Student: The target is the 2-O-methyltransferase NoeI from Ferrimicrobium acidiphilum, with this sequence: MLLGLGRGKSFPLSLGEARINIQSVSDLGTLQSCIIDINEELMIPPLLGHTPFLVDVGANIGQWTASVKLFLPDAQVLAVEPDPRSFDRLKSNVSNLSGVECINCAAGSEPGYAPLYRQPLSTMSTLQPSSGDALDDVLEVLIQPLDDLLQEADNIDLLKIDVEGSELDVLRGCKRSLEHSALLLVEISLARGSTNGINFLAELKQLQPKARIIKFGRPLGHRSQPLCQDVLLALN

The starting nanobody, numbered sequentially along its chain, is: QVQLQESGGGLVQPGGSLRLSCAASGSTFSKMILGWYRQPPGKQREWVATITSTGKINYADSVKGRFAISRDNAKNTVYLQMNDLKPEDTAVYYCNAFNRYGESWGQGTQVTVSS

In silico complex, binder last:
Amino acid sequence: MLLGLGRGKSFPLSLGEARINIQSVSDLGTLQSCIIDINEELMIPPLLGHTPFLVDVGANIGQWTASVKLFLPDAQVLAVEPDPRSFDRLKSNVSNLSGVECINCAAGSEPGYAPLYRQPLSTMSTLQPSSGDALDDVLEVLIQPLDDLLQEADNIDLLKIDVEGSELDVLRGCKRSLEHSALLLVEISLARGSTNGINFLAELKQLQPKARIIKFGRPLGHRSQPLCQDVLLALN
Amino acid sequence: QVQLQESGGGLVQPGGSLRLSCAASGSTFSKMILGWYRQPPGKQREWVATITSTGKINYADSVKGRFAISRDNAKNTVYLQMNDLKPEDTAVYYCNAFNRYGESWGQGTQVTVSS
């Protein structure tokens, strides 16, 4: 089974009610990391009630959504994923889960339509390509502000933003939604020479003056040169 | 479900103007994100403009400053005012409505800019 991964072969993996179709070692590793991060590193379930409303921006193939539903089966989740290949897998992987809605668009600051730069592994698509990235192809995707995807009455118990470099654009498009959000989970850049992480946090603090960091995830990359890190914030 | 019907297409000379309309059926129009797309002859469909439920607007670079999208929620209608038309604006224009539950497309209206 695992020897066929990355060679066009796949296998289903049951996670509670979800059936995740694993197509690569990276798919499996990401799923494992989601489970560990949610339950052990960030300890998210004790911070939430039994029927929370969660928004998963950058849902990829649904590993995070399925993992959080494993611990909180009555959670309501809105999953947002721009890449059509990942989106088709997301829908299939979470189709047995109640309370999950999926939207095929990117979240951003303004409505629009922009190139999405895909890499050979479908979970590494970005609107912000780096010089020297290996690219599979480029396709146009719809961009919508999160505030236009959510209703004014929606209270968000946790907003997760992991969009491979466009986090600040997502933030700028969700100002109203942030006022109704209790927790924010965001992956920020720690890459050498980058100010993206500090710029995100600075703008977030201006929008939500009571925002405070309550947990850090595991930094990814080398300990002396980390690349990114999850940050869990309380917004009220 | 939203059903969409475009109108207002036709033949126009370069530099002229047209106004496209898209009438929608259904009670959720005011909550939908509305857009115009076009398919030039022999090319793929391309985005032209979007207006969101909260009134945010954006345009493709090729039409910015010449085209204006607007909506009238009382009439369940979205408009595209097209000014200073150029031969490269020749296409079938499609209306689109989108929300978190799905999207709908009209059948299209032909715009031809010919000298």

Tutor: Every structure and outcome here is computed, so stronger and weaker refer to predictions and not to measured affinities.

Student: The first design is T54I/Y101P. The binder's T54, in CDR2, hydrogen-bonds to target D148, and its Y101, in CDR3, rests against target E101. What happens?

Tutor: Predicted binding is much weaker, and the starting nanobody remains the template. No reliable pose emerges. Isoleucine lacks threonine's hydroxyl, while proline removes an aromatic ring and constrains the backbone, so either change could be responsible.

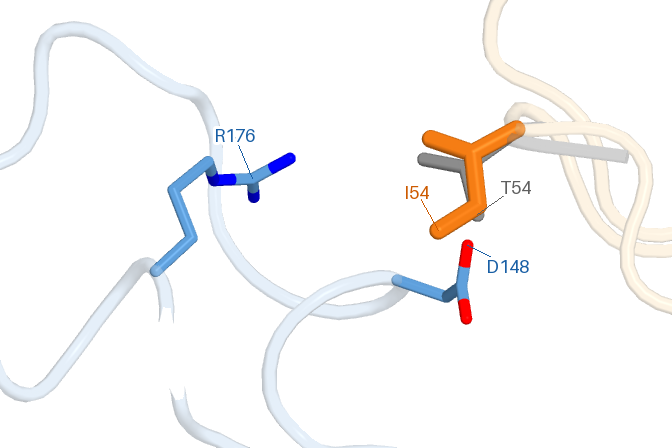
T54I is laid onto the template's pose, with the old side chain in gray, the new one in orange, and target D148 and R176 in blue. Here and below, any dashes link polar atoms that lie close in one sampled model; the text counts only contacts that most of the models share.

Student: What about Y101W alone, putting a larger ring against target E101?

Tutor: This is a predicted gain, and it becomes the template. W101 hydrogen-bonds to E101, and the binder's S53 picks up a hydrogen bond to target D148. The new ring may help the loops settle against the target.

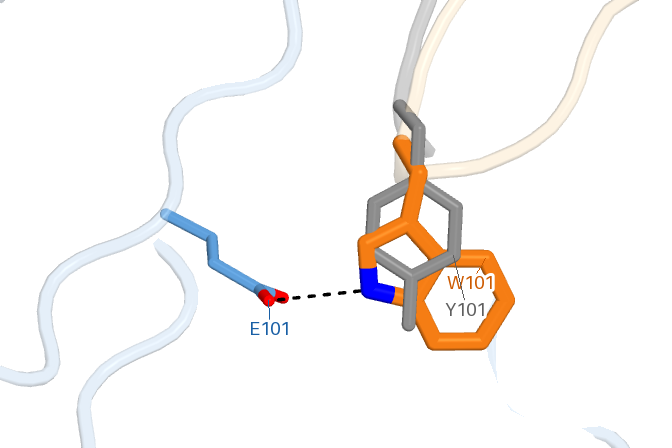
Y101W is shown beside target E101.

Student: Then W101F keeps a ring but removes the donor for that bond to target E101. Does it matter?

Tutor: Predicted binding is about the same, and the template keeps W101. Phenylalanine simply lies against E101, which suggests that the hydrogen bond is dispensable. The contacts don't explain why tyrosine does less well.

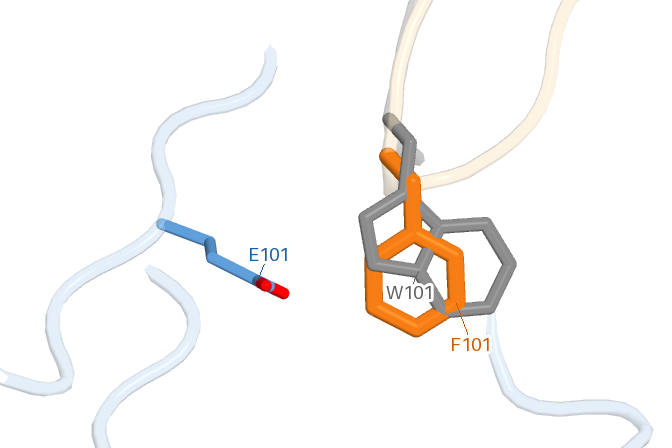
W101F is shown beside target E101.

Student: N99S changes a CDR3 residue with no consistent target contact. How does it fare?

Tutor: It makes no real predicted difference and isn't kept. Serine has no steady partner either, and the binder's R100 loses a contact with target L78 at no apparent cost.

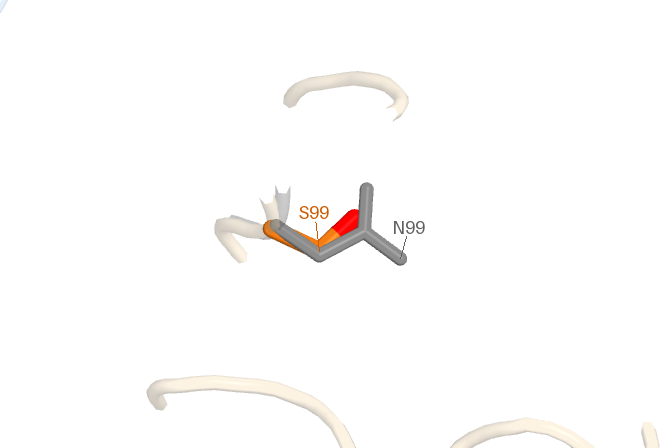
N99S is shown with no target residue near enough to draw.

Student: In CDR1, I33 sits against target Q144 and D148. What does I33V do?

Tutor: It is predicted to weaken binding greatly, so I33 stays. The nanobody can't be placed with confidence. Valine is only one carbon smaller, so reaching those target residues may be important.

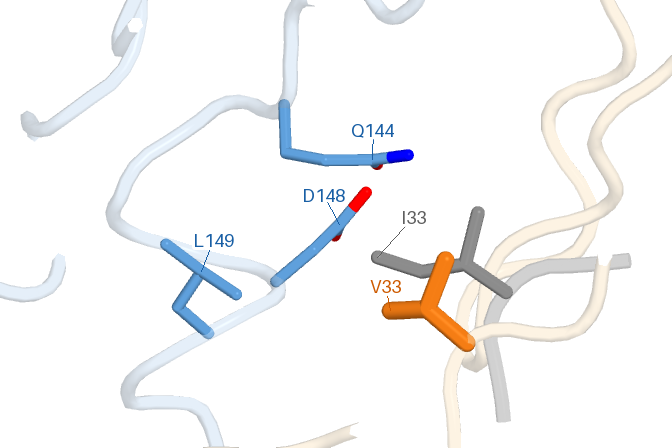
I33V is shown with target Q144, D148 and L149.

Student: And I57T, in CDR2, where the isoleucine only grazes target P111?

Tutor: That design is a poorer predicted binder and is set aside. Threonine grazes P111 too, so the contacts leave the loss unexplained.

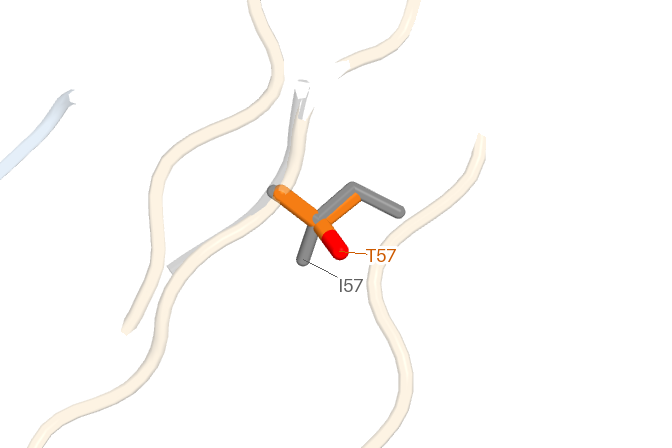
I57T is shown with no target residue in drawing range.

Student: I33T puts a polar side chain where isoleucine meets target Q144 and D148. What follows?

Tutor: A large predicted loss, leaving the template as it is. T33 hydrogen-bonds to the backbone of D148, but the pose shifts. Framework residues Y37 and Q44 gain contacts, while binder W47 loses target Y113, and binder T52 loses both target P111 and its hydrogen bond to D148. Like valine, threonine may be too short to support the original arrangement.

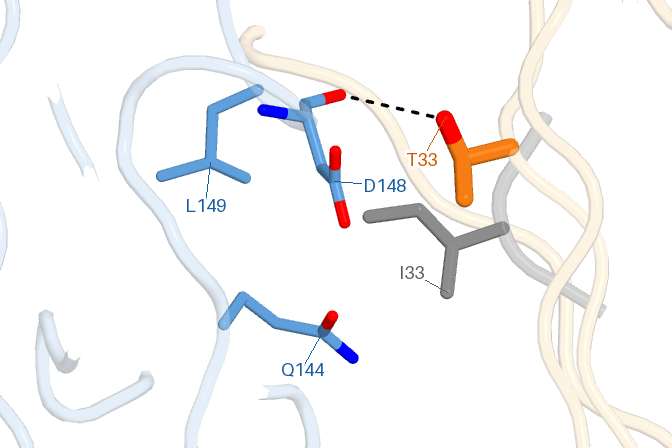
I33T is shown with target Q144, D148 and L149.

Student: S53, in CDR2, hydrogen-bonds to target D148. How does S53E turn out?

Tutor: Predicted binding is far weaker, and the change is dropped. There is no trustworthy pose to inspect, but a longer, negatively charged side chain would probably repel the aspartate that serine bonds to.

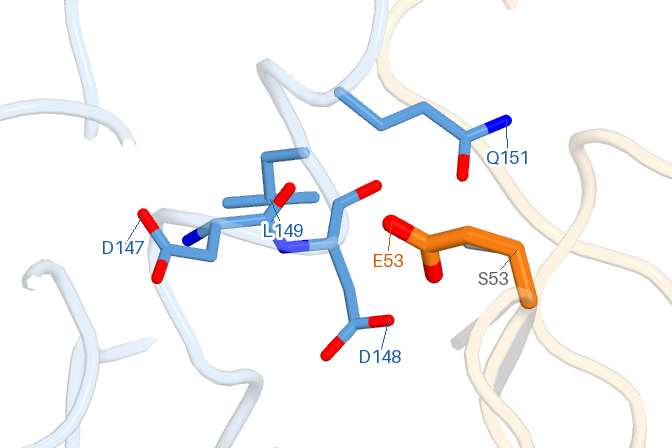
S53E is laid onto the template's pose near target D147, D148, L149 and Q151.

Student: In CDR3, F98 nestles against target I103, L142 and Q144. What if F98Y adds a hydroxyl?

Tutor: That is predicted to weaken binding, so the template is unchanged. Tyrosine keeps those neighbours and also reaches target L149. Its hydroxyl may be costly to bury in such a largely hydrophobic patch.

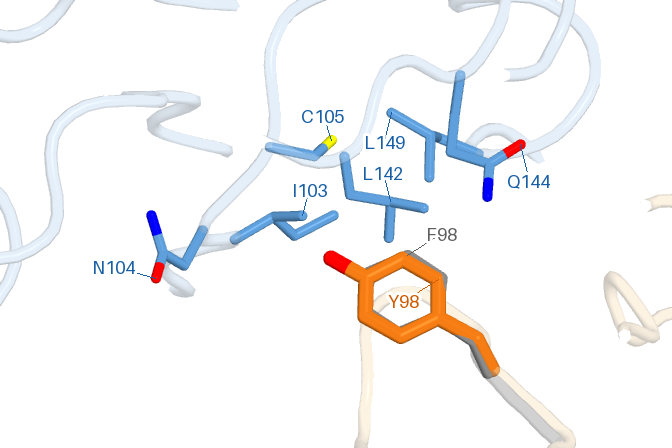
F98Y is shown with target I103, N104, C105, L142, Q144 and L149.

Student: I33M/N58G changes the residue against target Q144 and D148, along with a CDR2 asparagine that hydrogen-bonds to the backbone of target P111. What is the result?

Tutor: Predicted binding holds roughly level, and neither change is kept. M33 retains isoleucine's contacts and adds target L149, while G58 loses the hydrogen bond and only brushes P111. Both changes could be harmless, or one could offset the other.

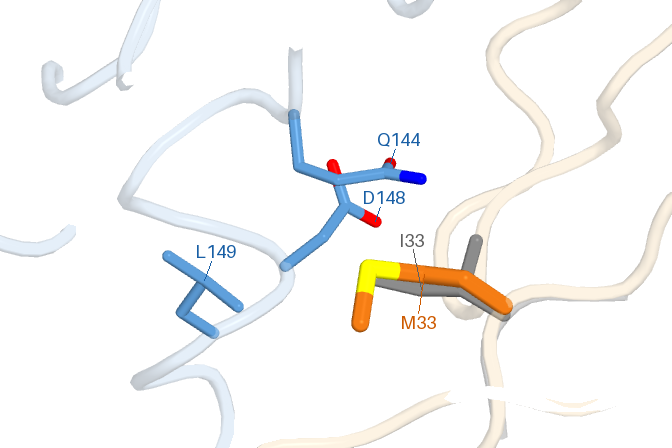
I33M is shown with target Q144, D148 and L149.

Student: S30, in CDR1, has no stable contact with the target. What comes of S30Y?

Tutor: The prediction is essentially unchanged, and S30 stays. Tyrosine finds no lasting partner either, probably because this position lies outside the main interface.

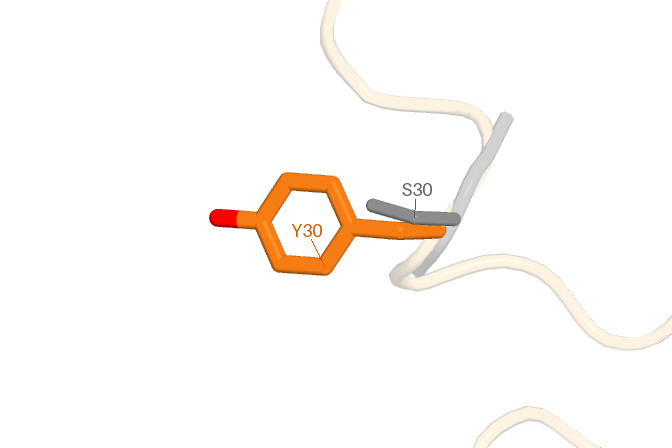
S30Y is shown with no target residue close enough to include.

Student: T52, in CDR2, touches target P111 and hydrogen-bonds to target D148. How about T52P?

Tutor: It is a much poorer predicted binder and is discarded. No convincing pose is found. Proline has neither a hydroxyl nor a backbone NH, so it probably forfeits the bond to D148 and may distort the loop.

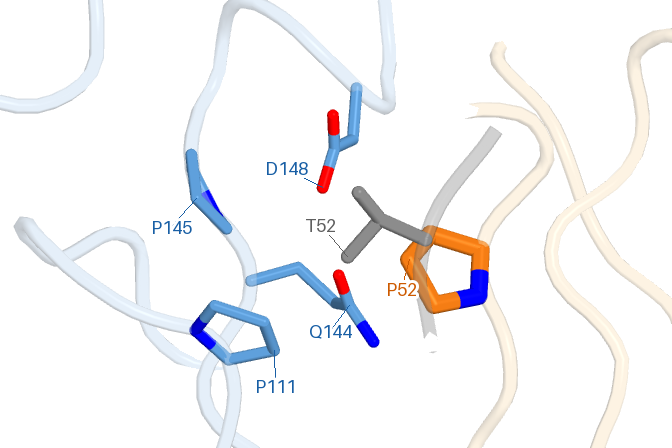
T52P is shown with target P111, Q144, P145 and D148.

Student: S30N/S53T changes both the unengaged CDR1 serine and the CDR2 serine bonded to target D148. Where does that lead?

Tutor: To much the same predicted binding, so the template stands. N30 just skims target Q151. T53 keeps the bond to D148 and adds one to Q151. Preserving the hydroxyl seems to make threonine an adequate substitute.

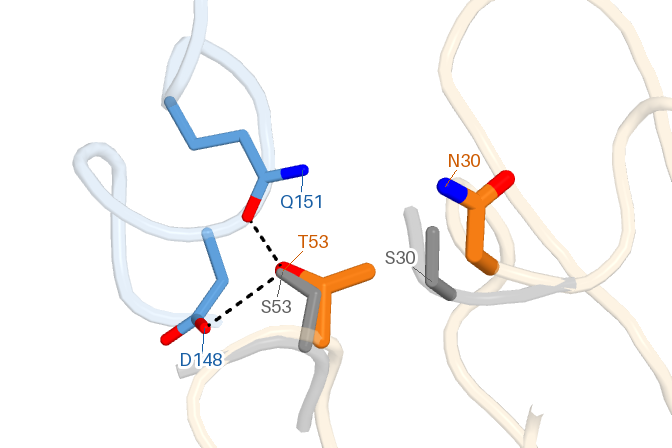
S30N/S53T is shown with target D148 and Q151.

Student: F98L swaps the ring against target I103, L142 and Q144 for a branched side chain. What does that do?

Tutor: Predicted binding is stronger, and this becomes the template. L98 keeps I103 and trades L142 and Q144 for target L149. Binder I33 also reaches L149, and binder R100 moves from target I103 to target F53. A smaller, nonpolar side chain may fit this patch better and let its neighbours adjust.

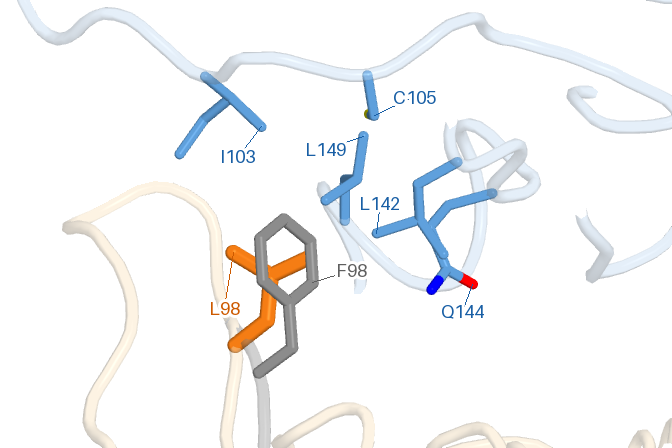
F98L is shown with target I103, C105, L142, Q144 and L149.

Student: In this template, the binder's N99 lightly touches target I103, L149 and E152. What is the effect of N99D?

Tutor: The predicted loss is large, so N99 stays. D99 retains only a faint contact with I103. Since neutral serine is tolerated in the earlier template, the likely problem is the negative charge near E152.

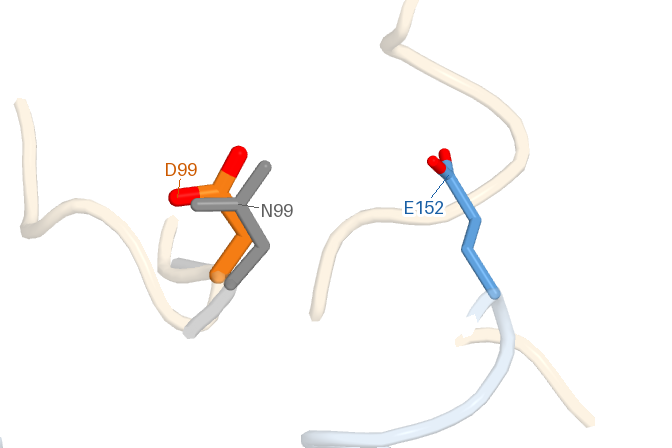
N99D is shown with target E152.

Student: Binder S53 now hydrogen-bonds to target D148 and Q151, and binder L98 lies against target I103 and L149. How does S53T/L98M compare?

Tutor: It is predicted to strengthen binding, and both changes enter the template. T53 keeps the bonds to D148 but not to Q151, and M98 contacts target L142, Q144 and L149. Binder R100 gains a salt bridge to target D154, while binder K31 and T54 lose packing against target E152 and D148, respectively. Flexible methionine may suit the patch, but neither change is tried alone, so the gain belongs to the pair.

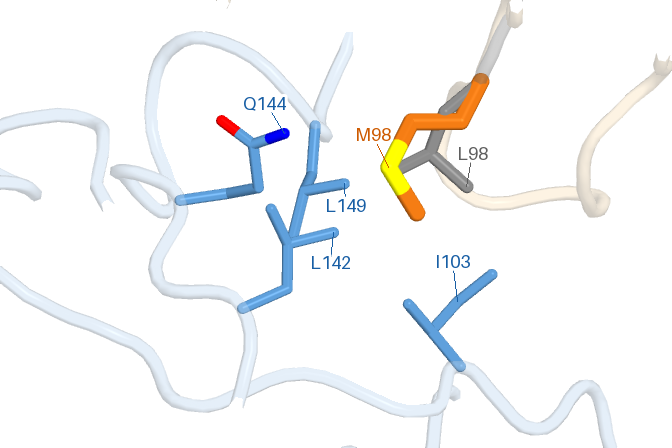
L98M is shown with target I103, L142, Q144 and L149.

Student: Which design comes out best overall?

Tutor: The one carrying S53T/F98M/Y101W relative to the start: QVQLQESGGGLVQPGGSLRLSCAASGSTFSKMILGWYRQPPGKQREWVATITTTGKINYADSVKGRFAISRDNAKNTVYLQMNDLKPEDTAVYYCNAMNRWGESWGQGTQVTVSS

It is a far better predicted binder than the starting nanobody, and its interface is modelled with confidence.

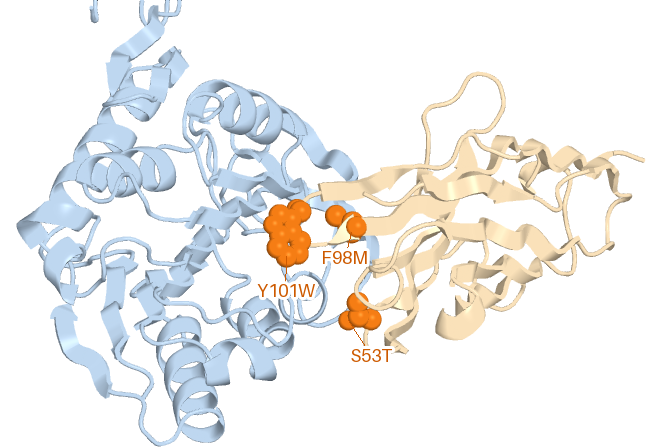
The final complex is shown with the target in pale blue, the binder in pale orange, and the side chains that differ from the start as orange spheres.

Student: So what does this target want from a binder?

Tutor: The predictions favor small hydroxyl-bearing side chains at binder positions 52, 53 and 54, all hydrogen-bonding to target D148. Beside them, binder T50, K56 and N58 gather around target P111, and framework W47 covers target G112 and Y113. Position 33 appears to need a hydrophobic side chain long enough to reach target Q144 and D148: isoleucine serves, and methionine is tolerated alongside N58G.

In CDR3, they favor a nonaromatic, hydrophobic residue at 98, facing target L149 and its neighbours: leucine, or methionine together with S53T. Tryptophan and phenylalanine do about equally well at 101, against target E101. R100 ends up against target F53, L78 and D154, although no design tests a replacement for it.

They disfavor negative charge at binder positions 53 and 99, near the target's acidic residues, as well as valine or threonine at 33, proline at 52, threonine at 57, tyrosine at 98, and the pair T54I/Y101P.